Designing a minibinder against an IrrE N-terminal-like protein

The target is an IrrE N-terminal-like domain-containing protein from Rhodanobacteraceae, possibly just one domain of it.

Target sequence: MASGLRNSFRCDPEKAFPLYQYLELELPKVWPDFYLGSKGLDEMGDDHGWTFPDKAEIWLREDVYDGLRTDRGRDRFTAAHELGHLVLHGCPLARSRRPSGELPLFRDSEWQADNFAGEFLMPVEVVRKFPDPWTLAAECVVSEQAASVRINELRRERFI

The binder has 64 residues and meets the target with two helices.

Starting design: EEEEEEEEEIRQWSLKVLANFKYRLWKEYEKAKGIKDEEEREEEQEDAKDAMENIEKFIEKLES

Computed backbone of the complex, before any changes:
């Protein structure tokens, strides 16, 4: 059964968003202060990524960084999640933000960052074309779980 | 030249995604108007507004 979606083949598998290239090569060209780096397992522990909005920095745990570079779906999602923090939560705008490990802000910001990552890696147009988690995950190079969550969220919001 | 076209394509792709997400944030702002509890409503609206302002600054960097 062929999809009848507009532009259905513009987002073929060979053109999944090139997130590593975007963060390492393209973004620094228009945002010179931006930096993507990695840190060791000993330093980051259980944290997969850190975002420092006031410095325009994203740090990924070394295994996550390597996964991003080699197109591992889970790690691509983690990197997009950290980009979400930088983009959405980056400049404090006169609100009292307290950067500590137990801030209430983090519960809402984590949802926004996850939703951002989903939008960035699995755009609505692509999800409409491949509304099956297995196929969508393959097309967008994300985990099946991330694809399933994205599909469910978009259906709940009536975008698909 | 070929690299320049690819760079522009990647940038335009990201701009389209960001515009879509900004629209979704606006919908969250409008949806929050229906929250009965004043403190919760104001917090949700302010969070959405802050995110929209931040994403707009990011979009401006990509367009510069």
């Amino acid at each position: 059964m062929a999809s009848g979606l507009r532009n259905s083949f513009r987002c073929d598998p060979e053109k999944a968003f090139p997130l590593y290239q975007y963060l390492e090569l393209e973004l620094p060209k228009v945002w010179p202060d931006f930096y993507l780096g990695s840190k060791g397992l000993d330093e980051m522990g259980d944290d997969h990524g850190w975002t420092f909005p006031d410095k325009a920095e994203i740090w990924l745990r070394e295994d996550v960084y390597d996964g991003l570079r080699t197109d591992r779906g889970r790690d691509r999602f983690t990197a997009a999640h950290e980009l979400g923090h930088l983009v959405l939560h980056g400049c404090p705008l006169a609100r009292s933000r307290r950067p500590s490990g137990e801030l209430p802000l983090f519960r809402d910001s984590e949802w926004q960052a996850d939703n951002f990552a989903g939008e960035f890696l699995m755009p609505v147009e692509v999800v409409r074309k491949f509304p099956d988690p297995w196929t969508l995950a393959a097309e967008c190079v994300v985990s099946e779980q991330a694809a399933s969550v994205r599909i469910n969220e978009l259906r709940r919001e009536r975008f698909i | 030249e070929e690299e320049e076209e690819e760079e522009e394509e990647i940038r335009q792709w990201s701009l389209k995604v960001l515009a879509n997400f900004k629209y979704r944030l606006w919908k969250e702002y409008e949806k929050a108007k229906g929250i009965k509890d004043e403190e919760e409503r104001e917090e949700e609206q302010e969070d959405a507004k802050d995110a929209m302002e931040n994403i707009e600054k990011f979009i401006e960097k990509l367009e510069s």

The site spans target helices and loops, including Phe17 to Trp31, Val87 to Ala94 and Arg107 to Glu125. All structures and binding outcomes here are computed predictions, not laboratory measurements. Each variant is compared with the working design, the best so far. Mutated residues are always the binder's, and the residues they touch are the target's.

1. In F21V/D50W/A51M, Phe21 initially lies against Leu88, Asn115, Phe116 and Glu119, while Asp50 grazes Leu88 and Ala51 rests on it. Would one anticipate weaker binding? No, better binding is predicted, and this becomes the working design. Val21 keeps Phe116 and Glu119, Trp50 reaches His89 and Leu93, and Met51 spans Leu88, His89, Phe106 and Gln112. Added burial along the second helix may help, though no mutation is isolated.

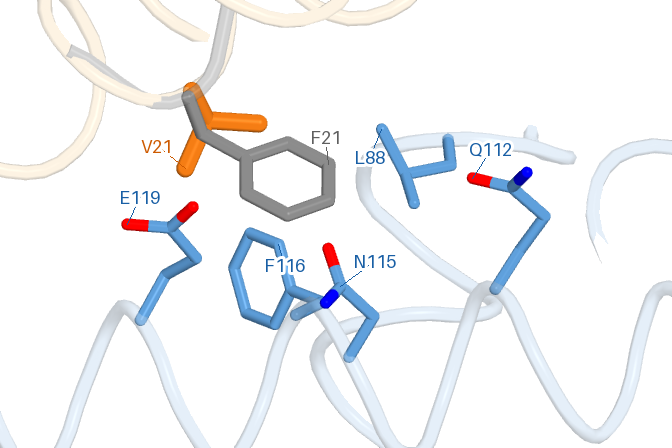
F21V beside target Leu88, Phe116 and Glu119, with the old side chain gray, the new one orange and target residues blue. These views use one predicted model apiece and draw its polar contacts as dashes; only those that persist from model to model count as bonds in the text.

2. R24K/Q45L changes Arg24, which forms salt bridges with Glu119 and Glu157, and Gln45, which has no steady partner. Is predicted binding increased, decreased or unchanged? Essentially unchanged. Lysine keeps the positive charge and both bridges, and Leu45 also stays clear of the target.

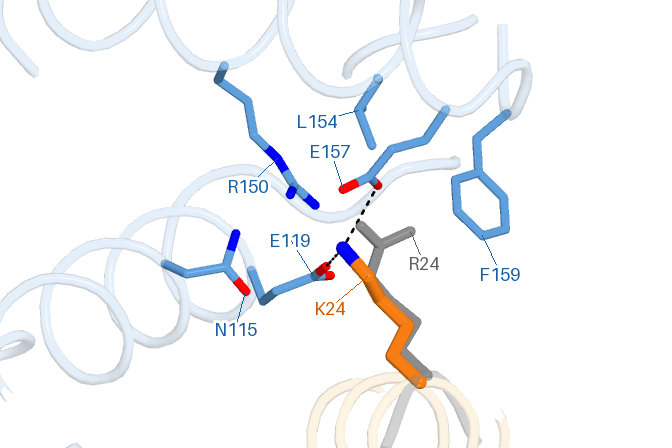
R24K near target Glu119, Arg150, Glu157 and Phe159.

3. S14A/R24P/E28D replaces Ser14, hydrogen-bonded to Tyr22, the salt-bridging Arg24, and Glu28, which touches Phe106. What consequence does this have? Predicted binding becomes much weaker. The hydrogen bond, both bridges and that Phe106 contact disappear. Proline is the main suspect, since it cannot donate the backbone hydrogen bond a helix needs.

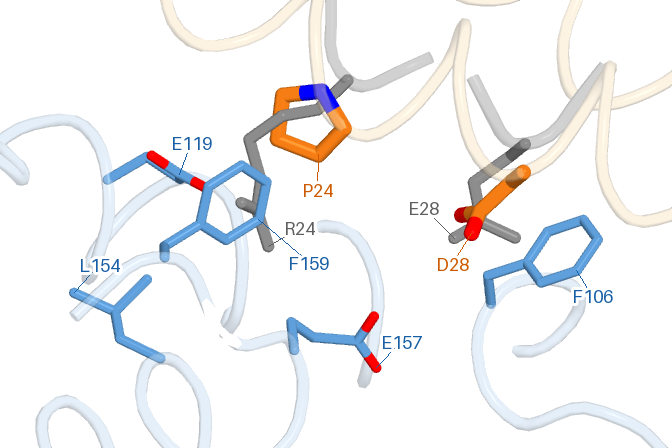
R24P and E28D near target Phe106, Glu119 and Glu157.

4. E28Y/E44K/L62R alters Glu28 on Phe106, Glu44 on Arg107, and Leu62, which brushes Tyr22, Leu27 and Val30. Should we expect a boost? No, expect a steep decline. The variant cannot be placed reliably, so contacts offer no explanation. Arg62 might disturb a hydrophobic edge or the binder's own core, but the other mutations could contribute.

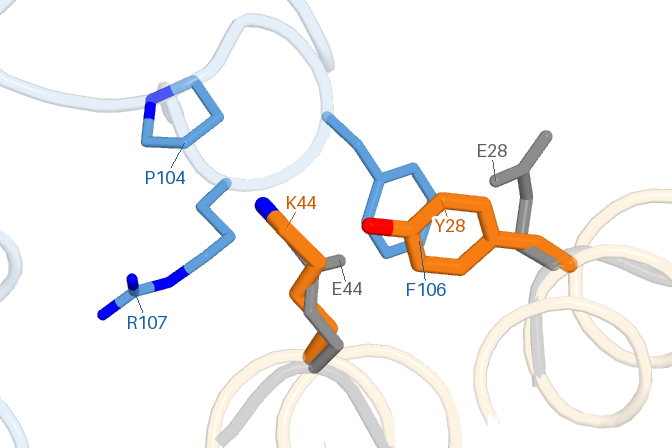
E28Y and E44K laid onto the earlier design's pose, near target Phe106 and Arg107.

5. L18A/W50Q/M51Q changes Leu18 on Phe116, Trp50 on His89 and Leu93, and Met51 between Leu88, His89, Phe106 and Gln112. Would this strengthen the grip? No, predicted binding stays roughly where it was. Ala18 and Gln50 lose touch with the target, while Gln51 hydrogen-bonds to Gln112. That bond and new contacts from binder Trp13 may offset the lost packing.

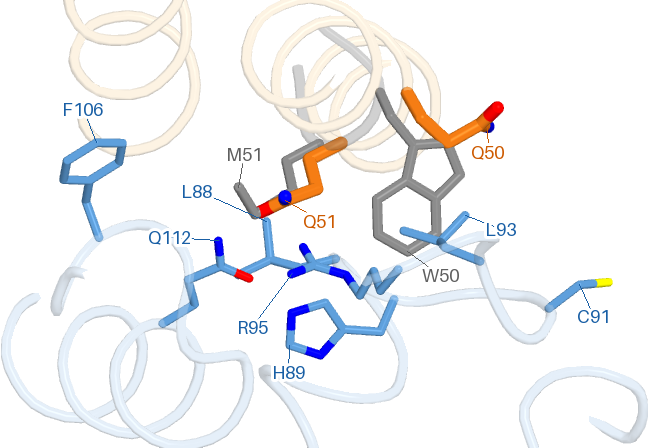
M51Q and W50Q near target Leu88, His89, Leu93 and Gln112.

6. V17R/R24Q/E43K replaces Val17 on Phe120, Arg24 with its two salt bridges, and Glu43, paired with Arg107. Should we worry about binding? No, the prediction hardly moves. Those bridges vanish, but Arg17 hydrogen-bonds to the backbone of Glu14 and Phe120 and lies against Phe17, Phe120 and Pro123. Either this compensates or the bridges contribute little.

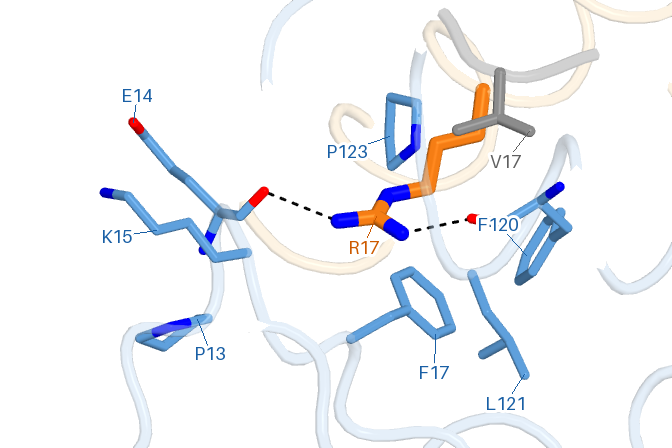
V17R near target Glu14, Phe17, Phe120 and Pro123.

7. M51F/I55E changes Met51, nestled beside Leu88 and His89, and Ile55, which rests on Val87. Would one anticipate poorer binding? Yes, far weaker binding is predicted, and no dependable bound arrangement emerges. A rigid ring may not fit where flexible methionine and glutamine do, although the new charge beside Val87 could share responsibility.

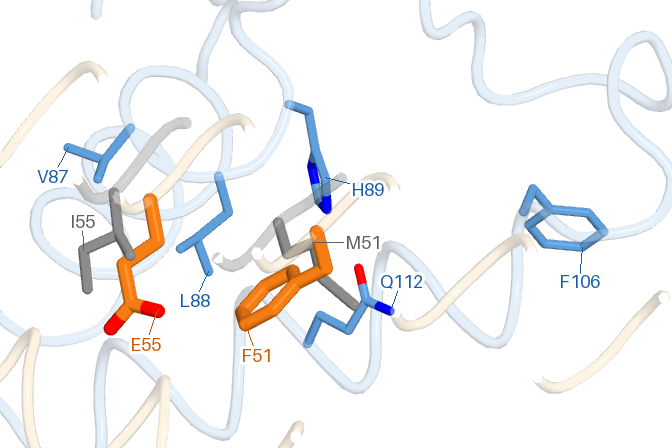
M51F and I55E near target Val87, Leu88, His89 and Phe106.

8. I10V/R24L affects Ile10, which touches Phe17, Pro18, Gln21, Tyr22 and Glu26, and the salt-bridging Arg24. Does predicted binding rise, fall or hold? It holds. Val10 keeps only Phe17 and Pro18, and Leu24 lies against Glu119 and Phe159. Binder Asn20 gains a hydrogen bond to Glu119. Again, position 24 seems not to need a charge.

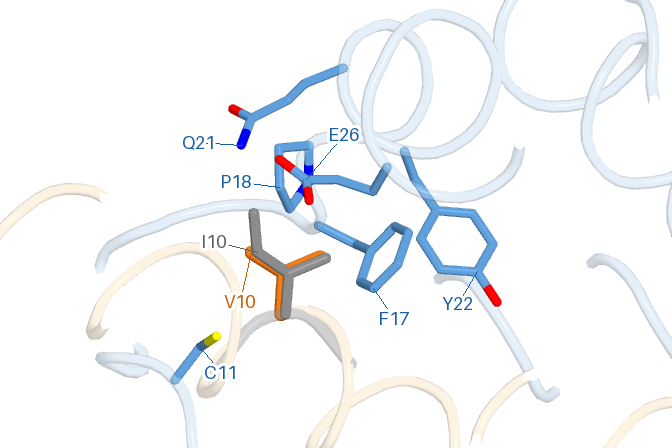
I10V near target Phe17, Pro18, Tyr22 and Glu26.

9. E44R/D47N removes two acids: Glu44, lying against Arg107, and Asp47, bridging to Arg95 and Arg107. What follows for binding? No appreciable change is predicted. Arg44 puts a like charge near Arg107, and Asn47 only skims Arg98. Water may screen these charges enough to blunt their effect.

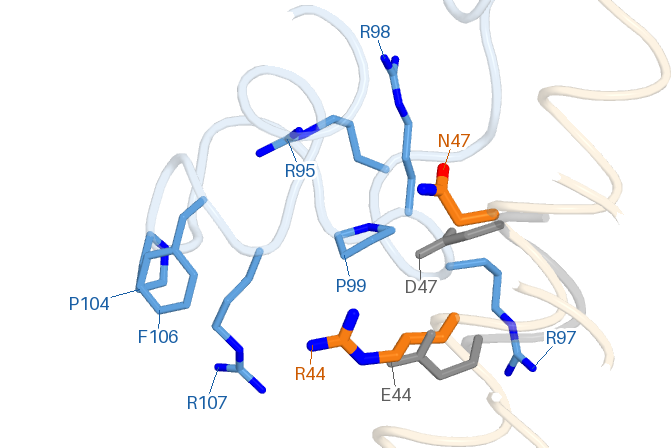
D47N and E44R near target Arg95, Arg98 and Arg107.

10. E46D/W50S changes Glu46, which has no lasting contact, and Trp50, which covers His89 and Leu93. Should we expect improved binding? No, expect no change. Asp46 remains out of contact and Ser50 scarcely reaches Leu93, suggesting that the large ring at position 50 is dispensable.

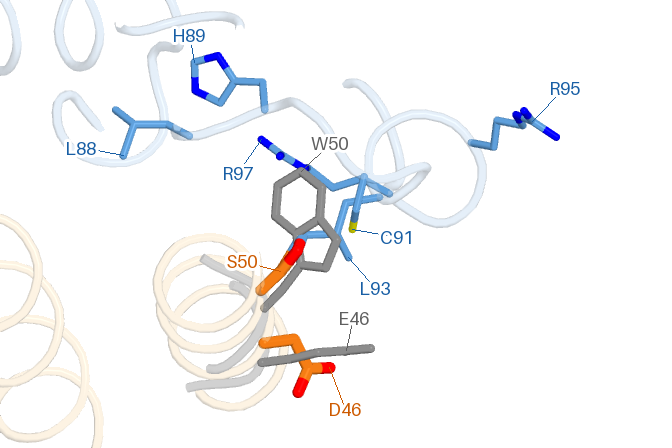
W50S and E46D near target His89, Leu93 and Arg95.

11. E28D/E44A/F58V shortens Glu28 on Phe106, Glu44 on Arg107, and Phe58 on Leu27, Trp31 and Val87. Would the binder hold more tightly? No, its predicted hold is similar. Asp28 and Ala44 largely withdraw, while Val58 retains Trp31 and Val87, so a smaller hydrophobic group appears sufficient. Tolerance of E28D here also points away from it as the cause in variant 3.

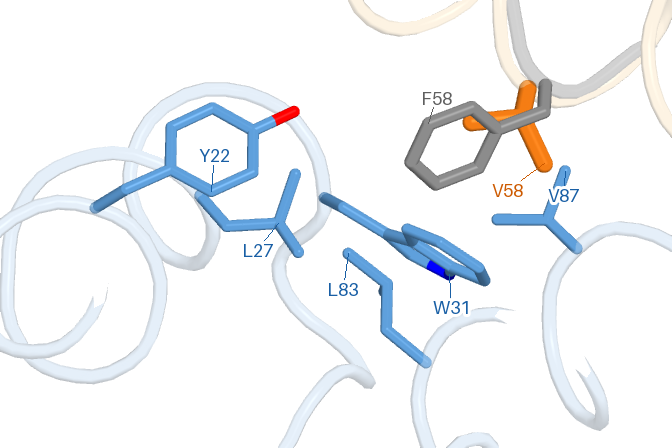
F58V near target Leu27, Trp31 and Val87.

12. I10M/W13Y replaces Ile10, which stretches from Phe17 to Glu26, and Trp13, which rests on Ala16, Phe17 and Pro18. Is there reason to fear for binding? No, it is predicted to improve, and this becomes the working design. Met10 keeps the same partners. Tyr13 settles among Phe9, Cys11, Phe17, Phe120 and Pro123 and hydrogen-bonds to the Phe120 backbone. A ring with a polar tip plausibly suits this spot, though the mutations are not tested apart.

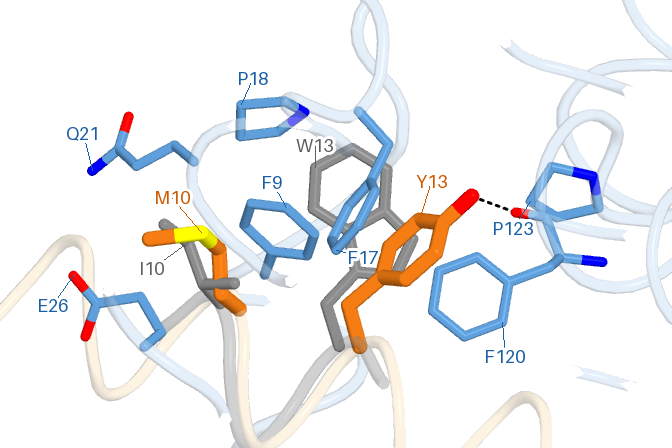
W13Y and I10M near target Phe17, Pro18, Phe120 and Pro123.

13. L25A/N54E changes Leu25 on Phe106, and Asn54, which rests on Leu88 and hydrogen-bonds to its backbone. Would one anticipate a loss of binding? Yes, a large loss is predicted. Both new residues make only glancing contact, and the hydrogen bond is gone. Glutamate may be unwelcome beside backbone carbonyls, or shrinking Leu25 may remove needed packing.

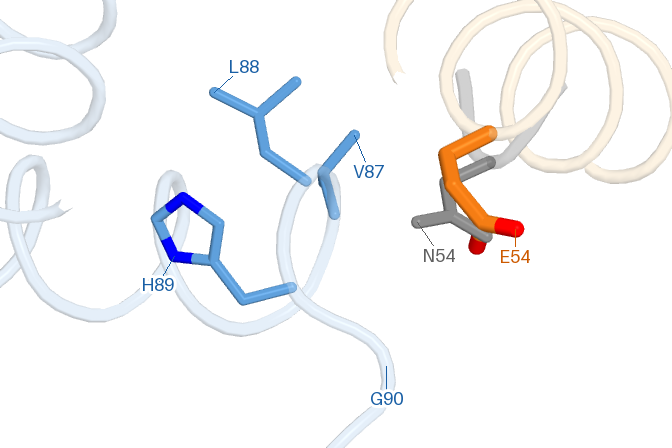
N54E near target Val87, Leu88 and His89.

14. R24S/E44L/I55E replaces Arg24, now hydrogen-bonded to Gln112 and Asn115, Glu44 on Arg107, and Ile55, now on Leu88. Is predicted binding higher, lower or level? About level. Ser24 loses contact, Leu44 lies against Arg107, and Glu55 touches Val87. This makes Phe51 the likelier problem in variant 7, although the working design has since changed.

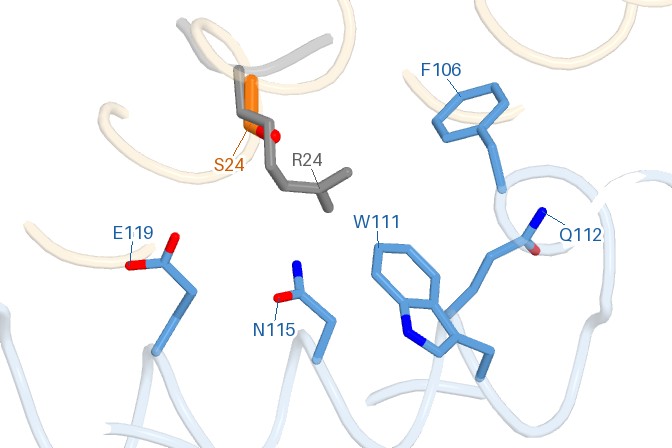
R24S near target Gln112, Asn115 and Glu119.

15. S14V/L18A/K61I alters Ser14, which touches Phe120 and hydrogen-bonds to Tyr22, Leu18 on Phe116, and Lys61 on Trp31. What does this do to binding? Predicted binding becomes stronger, and all three mutations enter the working design. Val14 fits against Phe17, Tyr22 and Phe120, Ile61 covers Val30 and Trp31, and Ala18 loses contact. Matching hydrophobic side chains to these aromatic surfaces probably outweighs the lost hydrogen bond.

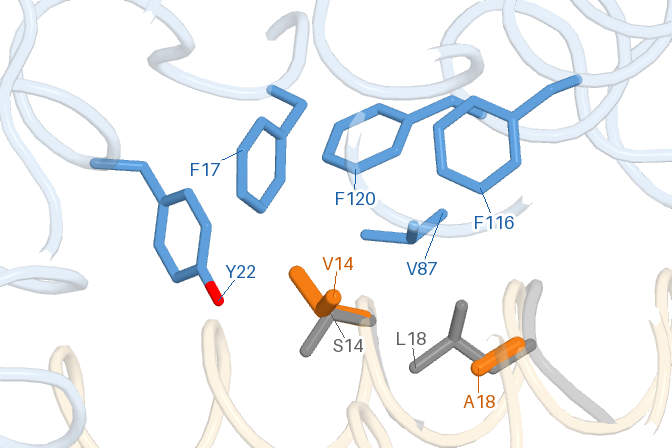
S14V and L18A near target Phe17, Tyr22, Phe116 and Phe120.

16. E43D/E44A/N54H changes Glu43, bridged to Arg107, Glu44, which grazes it, and Asn54, bonded to the Leu88 backbone. Should we expect a gain? No, expect much the same binding. Asp43 and Ala44 hardly reach Arg107, and His54 rests on Leu88 without the hydrogen bond. Losing that bond therefore seems insufficient to explain variant 13.

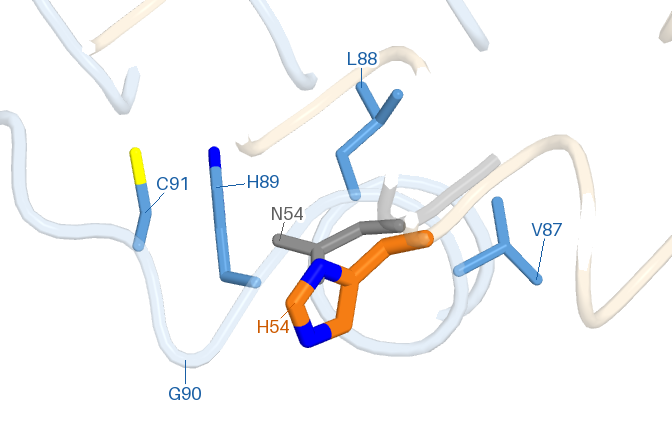
N54H near target Val87, Leu88 and His89.

17. M10D/D47W/M51Q replaces Met10 on Phe17, Pro18, Tyr22 and Glu26, Asp47 at the fringe of Arg107, and Met51 on Leu88, His89 and Gln112. Would this tighten the grip? No, the modelled grip is comparable. Asp10 loses packing and sits near the like-charged Glu26. Trp47 gains packing and a hydrogen bond to the Arg107 backbone, while Gln51 bonds to His89. Gains and losses may cancel.

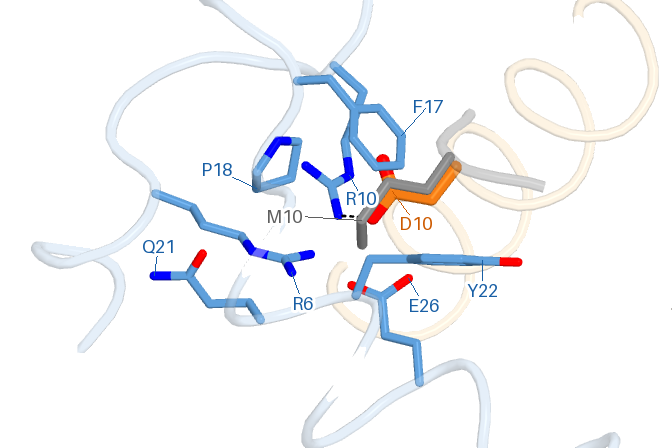
M10D near target Phe17, Pro18, Tyr22 and Glu26.

18. E5S/K16M/I61L changes Glu5, which has no steady partner, Lys16, paired with Glu125, and Ile61 on Val30 and Trp31. Might this damage binding? No, it is predicted to leave binding alone. Ser5 stays clear, Met16 trades the salt bridge for contact with Arg10 and Pro123, and Leu61 covers the same hydrophobic patch.

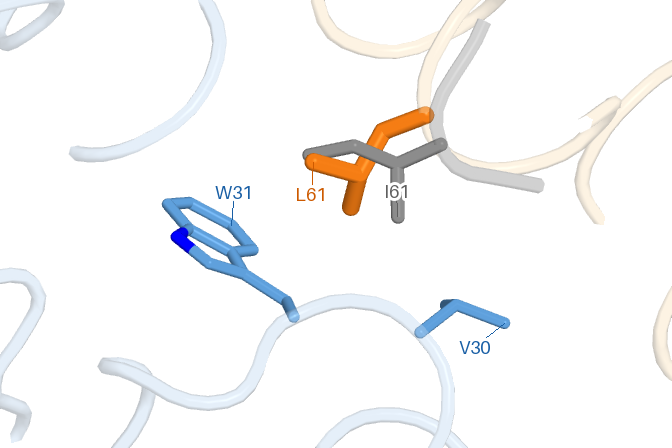
I61L beside target Val30 and Trp31.

The best design is variant 15, carrying I10M/W13Y/S14V/L18A/F21V/D50W/A51M/K61I. It is predicted to bind far better than the start, with a confidently modelled interface.

Final design: EEEEEEEEEMRQYVLKVAANVKYRLWKEYEKAKGIKDEEEREEEQEDAKWMMENIEKFIEILES

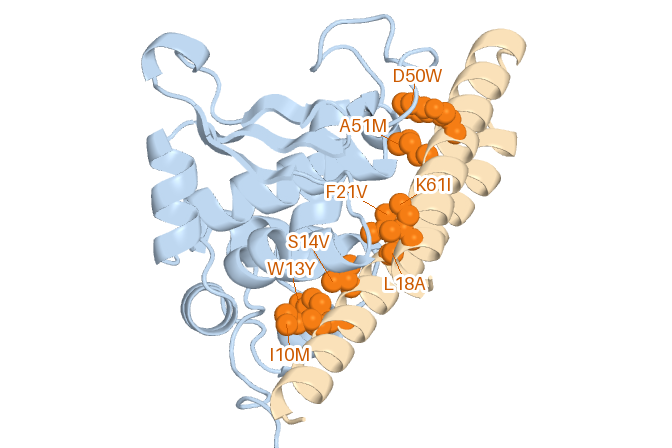
The final complex, with the target pale blue, the binder pale orange and side chains that differ from the start as orange spheres.

The predictions favor largely hydrophobic contact from both binder helices. On the first, Met10, Tyr13, Val14, Val17 and Val21 cover the target surface around Phe17, Tyr22, Phe116 and Phe120. Position 13 appears to suit a ring that can also hydrogen-bond to the target's Phe120 backbone, and positions 14 and 21 suit compact hydrophobic groups.

On the second helix, the predictions favor flexible methionine or glutamine at 51, against target Leu88 and His89, and asparagine or histidine at 54. Hydrophobic residues at 58 and 61 suit the target's Val30, Trp31 and Val87. Position 50 is permissive, and the salt bridges from binder positions 16, 24, 43 and 47 appear replaceable.

The predictions argue against R24P and M51F, and against the combinations E28Y/E44K/L62R and L25A/N54E. Since every variant carries several mutations, blame on any single one remains an inference.